Substitutions in a nanobody against a TNT domain-containing protein

The target, a TNT domain-containing protein from Streptomycetaceae: MAETVAGRAARTLRSGQLVDLFGSGRGNFLAPAGTPYAKRAIPPSNLEAHDAAYPVSYHLHRVITPFTVEAGPIRPWFGQPGLGLQYMTSTRIPDLVASKLLQTLN

The starting nanobody, numbered sequentially rather than by an antibody scheme: QVQLQESGGGLVQAGGSLRLSCAASGSDISDYMMGWYRQAPGKQREFVAISDTTRTFYAGSVKGRFTISRDNAKNTVYLQMNSLEPEDTAVYYCNVVSSSALYWGQGTQVTVSA

Structure prediction before any mutation:
Amino acid sequence: MAETVAGRAARTLRSGQLVDLFGSGRGNFLAPAGTPYAKRAIPPSNLEAHDAAYPVSYHLHRVITPFTVEAGPIRPWFGQPGLGLQYMTSTRIPDLVASKLLQTLN
Amino acid sequence: QVQLQESGGGLVQAGGSLRLSCAASGSDISDYMMGWYRQAPGKQREFVAISDTTRTFYAGSVKGRFTISRDNAKNTVYLQMNSLEPEDTAVYYCNVVSSSALYWGQGTQVTVSA
Repeated sequence: MAETVAGRAARTLRSGQLVDLFGSGRGNFLAPAGTPYAKRAIPPSNLEAHDAAYPVSYHLHRVITPFTVEAGPIRPWFGQPGLGLQYMTSTRIPDLVASKLLQTLN
Repeated sequence: QVQLQESGGGLVQAGGSLRLSCAASGSDISDYMMGWYRQAPGKQREFVAISDTTRTFYAGSVKGRFTISRDNAKNTVYLQMNSLEPEDTAVYYCNVVSSSALYWGQGTQVTVSA
């Protein structure tokens, strides 16, 4: 279908925009804050911590300085509908926080 | 604008239970992601539980003991806390989150005595 070939597109995240993720917080994927869990299509096994220093949790951020991400829909996966918007960043989330592009809110 | 009010905190002995409520006004919260957080004296605020419309997620330290739930008709989210330990002593806050808005309640004190 046409939506299955919709590619990722560059999008600029705006100052003040809220984004979140479930995981260790050390990856490079975000979503618009409050995206329902089912639309994220996260396998349950990915929510289990493998590193005690970086346990799986919920992470909430505010965009401080606008920056570009690749944005696209998440495919249905693992019995979940997916189709939420996913943002892929060019560097890891801790680097974005250290560079003051993101502010951690939780 | 959403206003949040927590209630149900108090003093309880270890092993006991409490049920916290977070009532929202000013807007319908059925489409928001709702969370519970806590802050003990001298510590940073920590994540406790998250609920969207269909799913829940818990911090490892409370999994199996705490349950988040919601009643959209009452515009309210709950935290059932069982098997309480002194380490659960904290001010508990709820929040609502969307891509453009974050609202916090004022908090309710939970004190668990040995």

All structures and changes in binding described here are computed predictions, not laboratory measurements.

1. What happens with tyrosine in place of the binder's Leu102, a CDR3 residue that rests against the target's Leu60 and Leu105? The mutant comes out behind in the prediction, so the starting design remains the current lead. No reliable bound arrangement emerges. The two target leucines probably suit a compact, nonpolar partner better than a long ring tipped with a hydroxyl.

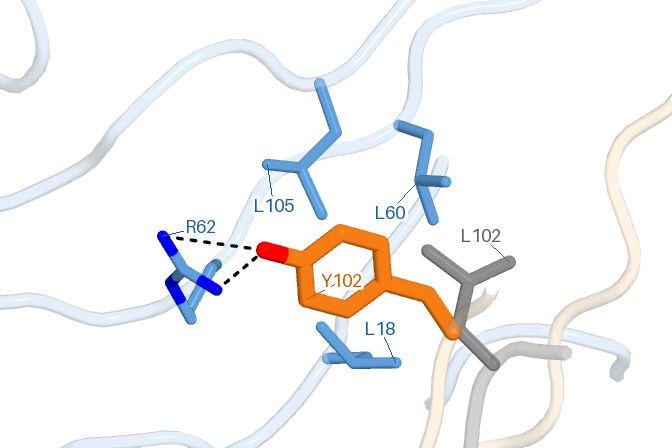
Tyrosine in place of Leu102 near the target's Leu60 and Leu105, with the old side chain gray, the new one orange and target residues blue. In every panel, a dashed line is a polar contact in that particular model; the text follows the consensus of the predictions, so the two can differ.

2. Arg55, in the binder's CDR2, lies against the target's helical Tyr37. How does tyrosine fare in its place? Predicted affinity rises, and this mutant becomes the current lead. Tyr55 touches the same target residue, while the binder's Asp52 loses contact with the target's Pro36. A ring may pack against the target's tyrosine more snugly than a flexible, charged chain does.

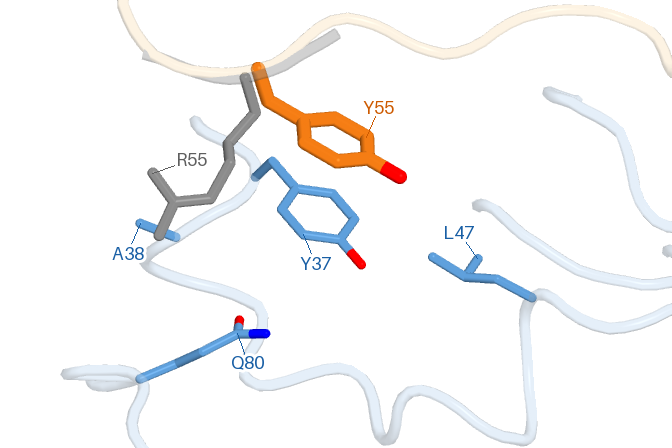
Tyrosine in place of Arg55, with the target's Tyr37, Ala38, Leu47 and Gln80.

3. What does phenylalanine do in place of Met33, a CDR1 residue touching the target's Gly34 and Tyr58? It brings a predicted gain and joins Tyr55 in the current lead. The ring keeps both contacts and adds the target's Phe22, Thr35, Pro36 and Arg40. Elsewhere, the binder's Arg45 gains a hydrogen bond to the backbone of the target's Leu105, and its Ser99 leaves the target's Pro32. A broad, flat side chain seems to fill the space between the target's loop and aromatic residues more fully.

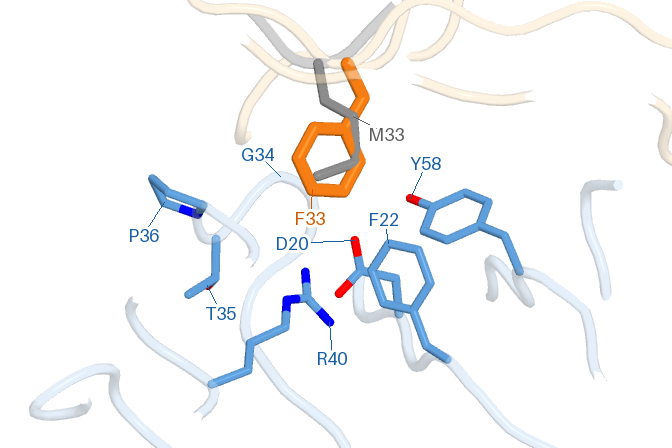
Phenylalanine in place of Met33, with the target's Phe22, Gly34, Thr35, Pro36, Arg40 and Tyr58.

4. The binder's Phe33 now touches the target's Phe22, Gly34, Thr35, Pro36, Arg40 and Tyr58. What follows from lysine in its place? Predicted affinity falls sharply, and Phe33 stays. The mutant cannot be placed on the target with confidence. Lysine lacks the flat packing surface and would bring a positive charge near the target's Arg40, both plausible costs.

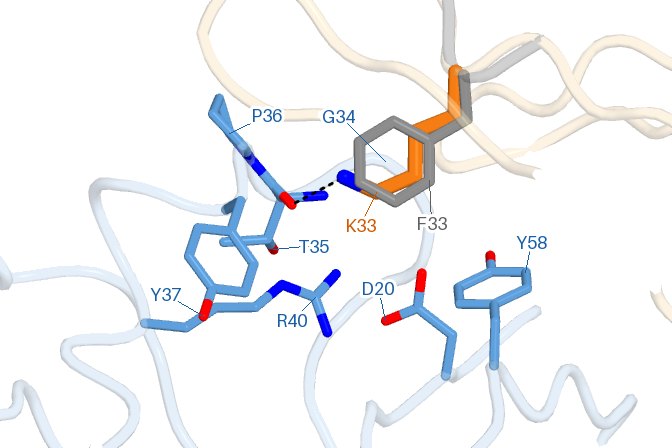
Lysine in place of Phe33, with target residues including Asp20, Arg40 and Tyr58.

5. Ile50, in CDR2, contacts the target's Phe22 and Tyr58. What is the effect of arginine in its place? The substitution is predicted to be harmful and is dropped. Arg50 keeps Tyr58 but loses Phe22. Among other shifts, the binder's Tyr55 gains a hydrogen bond to the target's Gln80, while its framework Tyr37 loses one to the target's Asn106 and its Phe47 leaves the target's Tyr58. A long, charged chain probably fits this aromatic patch poorly and unsettles its neighbours.

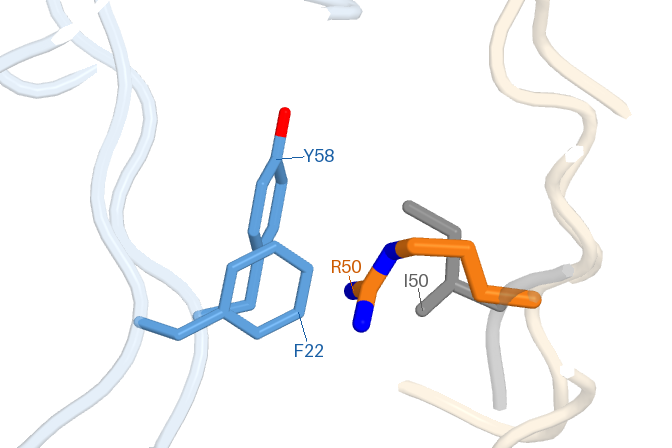
Arginine in place of Ile50, with the target's Phe22 and Tyr58.

6. How does the binder respond to glycine in place of Asp52, the CDR2 residue that hydrogen-bonds to the backbone of the target's Tyr37? The predicted loss is large, so Asp52 is retained. The complex has no dependable modelled structure. Removing the side chain probably takes away a polar anchor, and glycine may also loosen the loop.

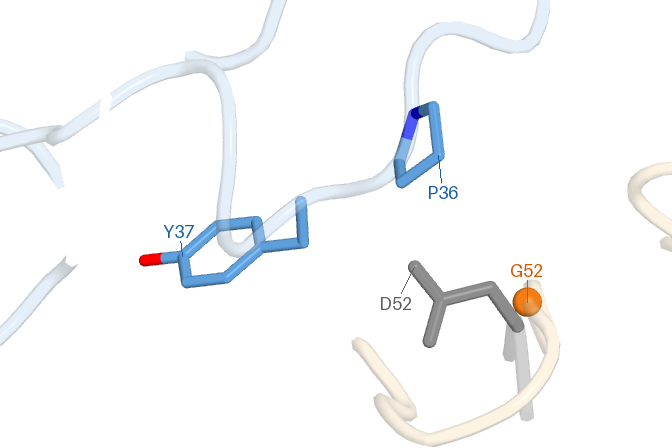
Glycine in place of Asp52, with the target's Pro36 and Tyr37.

7. Ser100, in CDR3, only grazes the target's Leu18. What comes of tyrosine in its place? Predicted affinity is essentially unchanged, and the current lead keeps serine. The ring also just brushes Leu18, which suggests that this position sits at the rim, where extra bulk finds little to grip.

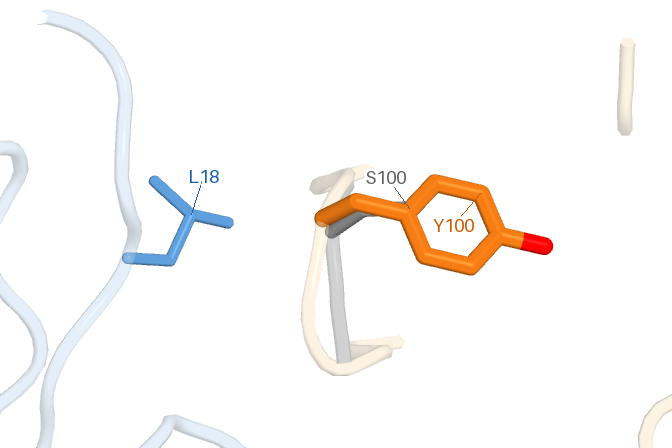
Tyrosine in place of Ser100, with the target's Leu18.

8. What about glutamate in place of the binder's Leu102, which sits against the target's Leu60 and Leu105? This mutant comes out far behind in the prediction and is set aside. As with tyrosine, its position on the target is uncertain. Pressing a carboxylate against leucines would strip away its water without supplying a polar partner, which could explain why it does even worse than the ring.

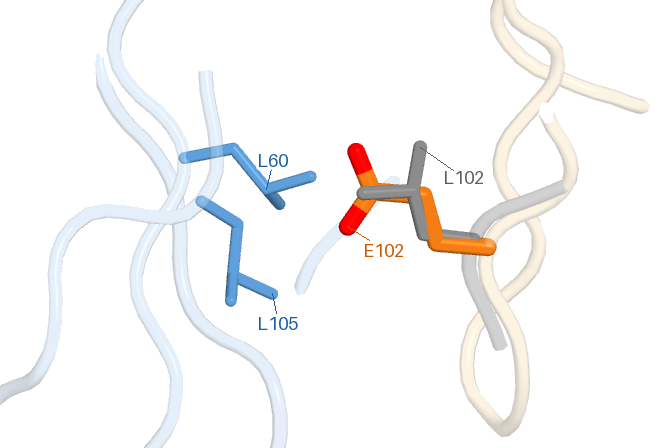
Glutamate in place of Leu102, laid onto the earlier design's pose, with the target's Leu60 and Leu105.

9. Ala101, in CDR3, makes only glancing contact with the target's Leu18. What does glycine do in its place? It is expected to hurt badly, and alanine stays. The faint contact persists, but the binder's Phe33 loses the target's Thr35, its Phe47 loses the target's Tyr58, and its Arg45 loses the hydrogen bond to the target's Leu105. These distant changes suggest that a more flexible CDR3 alters how the whole nanobody sits.

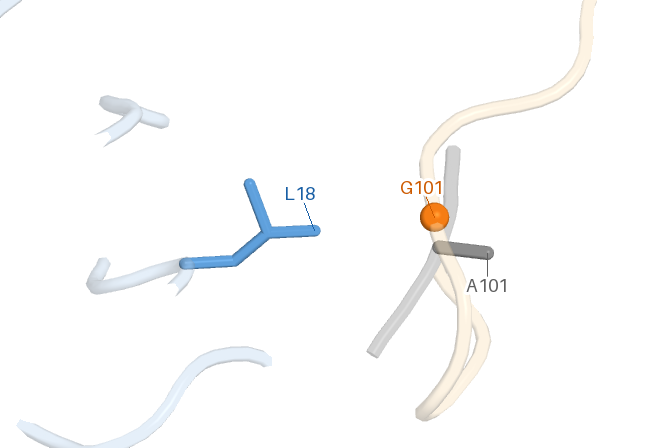
Glycine in place of Ala101, with the target's Leu18.

10. How does asparagine fare in place of Ser99, a CDR3 residue that lightly touches the target's Leu18 and Ala33 in the current lead? Predicted affinity drops steeply, so serine is kept. Asn99 makes the same light contacts, and the binder's Arg45 loses its hydrogen bond to the backbone of the target's Leu105. The contacts do not explain so large an effect, though the loop may need a small residue here.

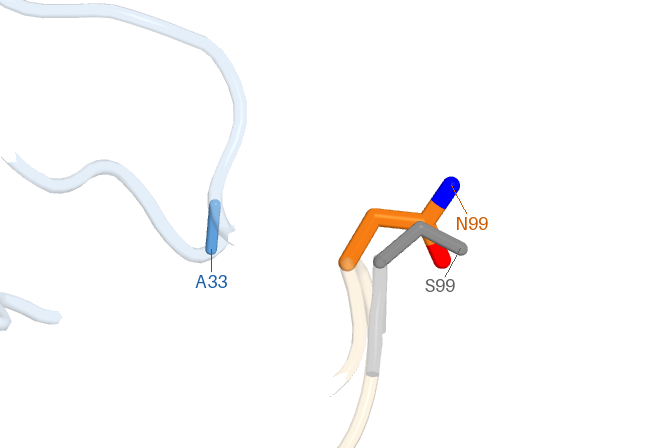
Asparagine in place of Ser99, with the target's Ala33.

11. What results from histidine in place of the binder's Phe33, which spans the target's Gly34 to Pro36 loop, Phe22, Arg40 and Tyr58? The result is a predicted loss, leaving the current lead as it is. His33 touches Gly34 and hydrogen-bonds to the backbone of Thr35, but gives up the remaining packing. A smaller, polar ring apparently cannot make up with a hydrogen bond for the nonpolar surface it lacks.

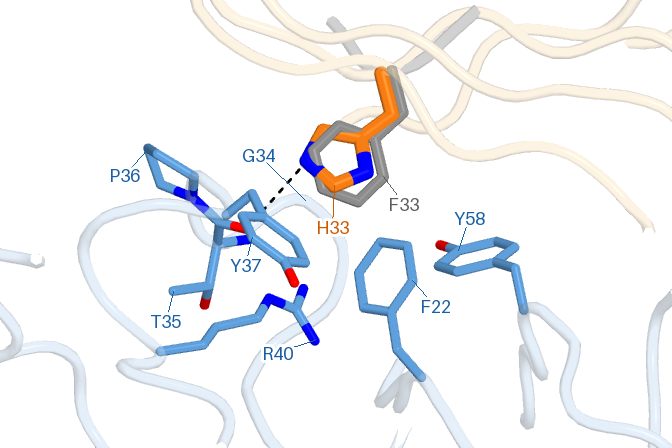
Histidine in place of Phe33, with the target's Phe22, Gly34, Thr35, Pro36 and Tyr58.

12. And glutamine in place of Phe33, the binder's ring between that same target loop and the target's Phe22 and Tyr58? This mutant comes out behind in the prediction and is not adopted. Gln33 touches only Gly34 and Tyr58, hydrogen-bonding to the latter. The binder's Ser99 regains the target's Pro32, but its Tyr37 and Arg45 lose their hydrogen bonds to the target's Asn106 and Leu105, and its Leu102 slips off Leu105. Again, a polar contact seems a poor trade for broad packing.

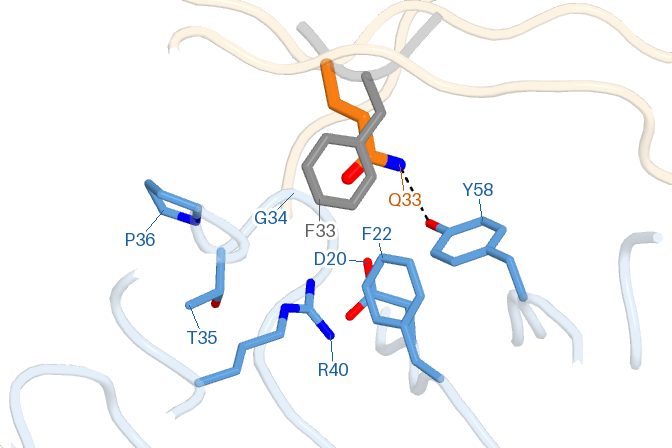
Glutamine in place of Phe33, with the target's Phe22, Gly34, Arg40 and Tyr58.

13. The binder's Phe57, in CDR2, lies against the target's Phe22, Val56 and Ser57. What happens with leucine in its place? The substitution is predicted to be helpful and enters the current lead alongside Phe33 and Tyr55. Leu57 holds on to the target's Val56 and Ser57, while the binder's Tyr55 takes over the contact with Phe22. The binder's Phe47 loses the target's Tyr58. The smaller nonpolar side chain may leave room for Tyr55 to settle more closely.

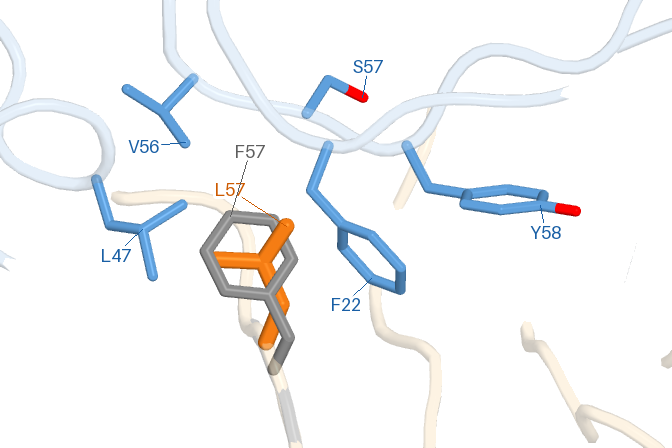
Leucine in place of Phe57, with the target's Phe22, Leu47, Val56, Ser57 and Tyr58.

14. What is the effect of valine in place of the binder's Phe33, which still touches the target's Phe22, Gly34, Thr35, Pro36, Arg40 and Tyr58? A large predicted loss follows, and Phe33 remains. Val33 reaches only Gly34. The target's Phe22 passes from the binder's Tyr55 to its Leu57, and the binder's Ser99 forms a backbone hydrogen bond with the target's Ala33. Valine is nonpolar but probably too short to span the site.

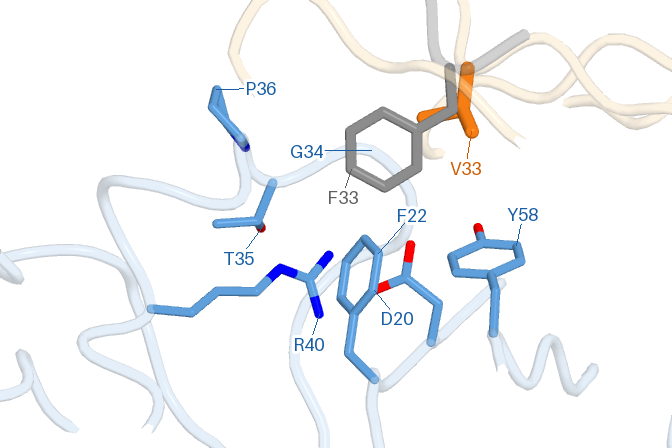
Valine in place of Phe33, with the target's Phe22, Gly34, Pro36 and Tyr58.

15. Ile29, in CDR1, has no consistent contact with the target. How does valine do in its place? It is predicted to be harmless but brings no benefit, so Ile29 stays. Valine makes no lasting contact either, and such a modest trim away from the interface probably leaves the binding surface intact.

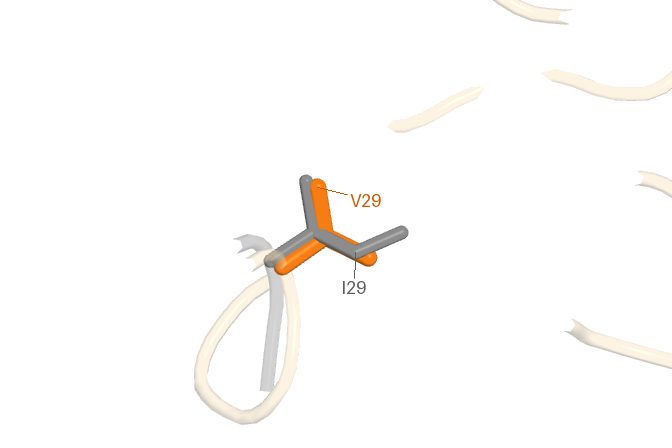
Valine in place of Ile29, with no target residue close enough to be drawn.

16. What follows from alanine in place of the binder's Phe33, with its contacts on the target's Gly34 to Pro36 loop, Phe22, Arg40 and Tyr58? Predicted affinity falls a long way, and the substitution is discarded. No trustworthy bound structure is found. A methyl group presumably leaves most of the ring's space empty, in keeping with the valine result.

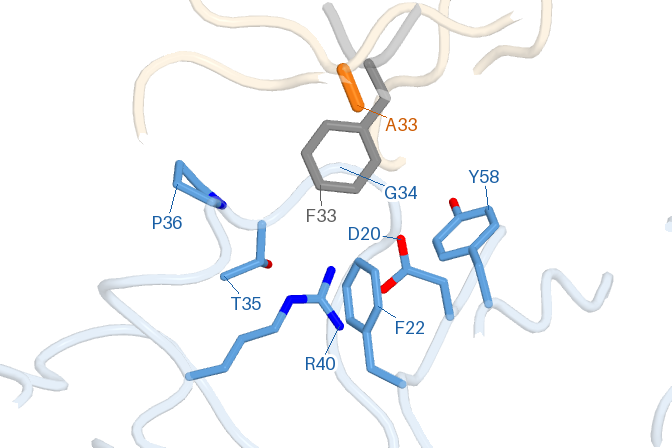
Alanine in place of Phe33, with the target's Phe22, Gly34, Pro36, Arg40 and Tyr58.

17. Ser98, in CDR3, just brushes the target's Ala33. What does asparagine do in its place? The mutant comes out level in the prediction, and the current lead is unchanged. Asn98 skims the target's Leu18, Ala33 and Gly34. The binder's Phe47 shifts from the target's Ser57 to Tyr58, its Leu57 picks up the target's Phe22, and its Ser99 forms a backbone hydrogen bond with the target's Ala33. These rearrangements apparently add little overall.

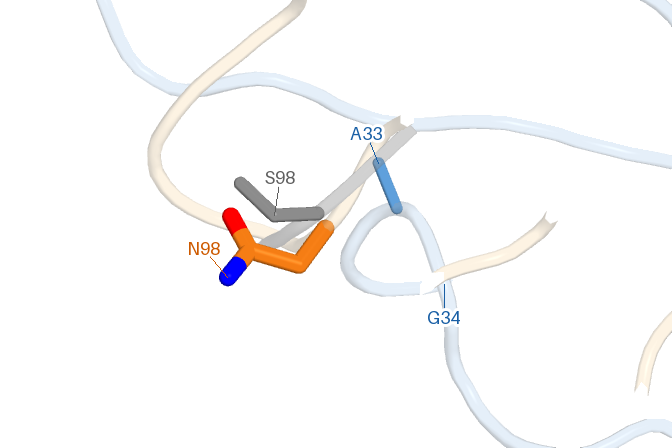
Asparagine in place of Ser98, with the target's Ala33 and Gly34.

18. How does serine fare in place of the binder's Ala101, which grazes the target's Leu18? Predicted affinity holds steady, and alanine is retained. Serine makes the same faint contact. Since glycine is expected to hurt badly here, the likely requirement is a side chain that restrains the backbone, whether or not it is polar.

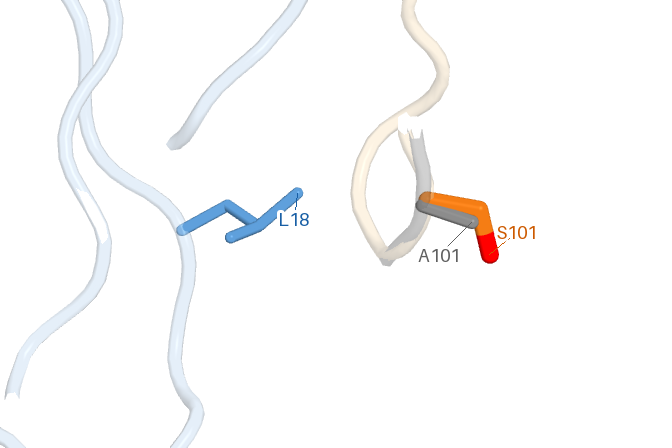
Serine in place of Ala101, with the target's Leu18.

The best design overall carries phenylalanine in place of Met33, tyrosine in place of Arg55 and leucine in place of Phe57. It comes out far ahead of the starting nanobody in the prediction, although its modelled interface is only moderately certain.

Its sequence: QVQLQESGGGLVQAGGSLRLSCAASGSDISDYFMGWYRQAPGKQREFVAISDTTYTLYAGSVKGRFTISRDNAKNTVYLQMNSLEPEDTAVYYCNVVSSSALYWGQGTQVTVSA

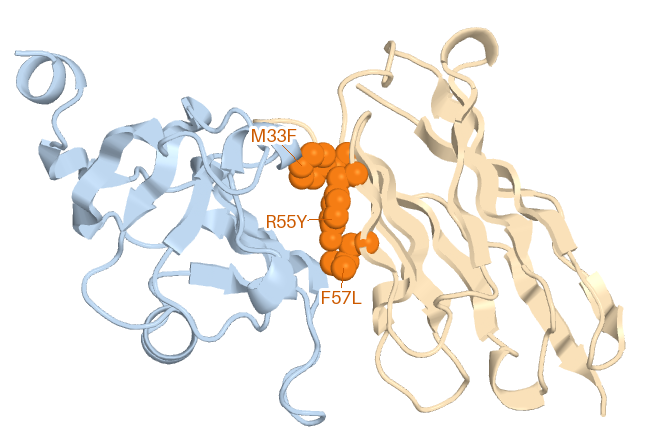
The whole final complex, with the target pale blue, the binder pale orange and the side chains that differ from the start as orange spheres.

What does this target want from a binder? The predictions favor a large, nonpolar ring at binder position 33, covering the target's Phe22, Gly34 to Pro36, Arg40 and Tyr58. Phenylalanine does best, while methionine, histidine and glutamine fall short of it, and lysine, valine and alanine fall far short. In CDR2, they favor Ile50 against the target's Tyr58, Asp52 bonded to the backbone of the target's Tyr37, Tyr55 against the target's Phe22, Tyr37 and Leu47, and leucine over phenylalanine at 57, beside the target's Val56 and Ser57.

In CDR3, the predictions favor keeping Leu102 against the target's Leu60 and Leu105. The binder's Val97 also touches Leu60, its framework Tyr37 and Trp104 meet the target's Asn106, and its Phe47 meets the target's Ser57, though none of these is tested by substitution.

The substitutions expected to hurt, and so to avoid, also include arginine at binder position 50, tyrosine or glutamate at 102, glycine at 52 or 101, and asparagine at 99. The results at 99 and 101 show that a residue can matter with hardly any target contact. Valine at 29, asparagine at 98, tyrosine at 100 and serine at 101 are tolerated, but offer no predicted gain.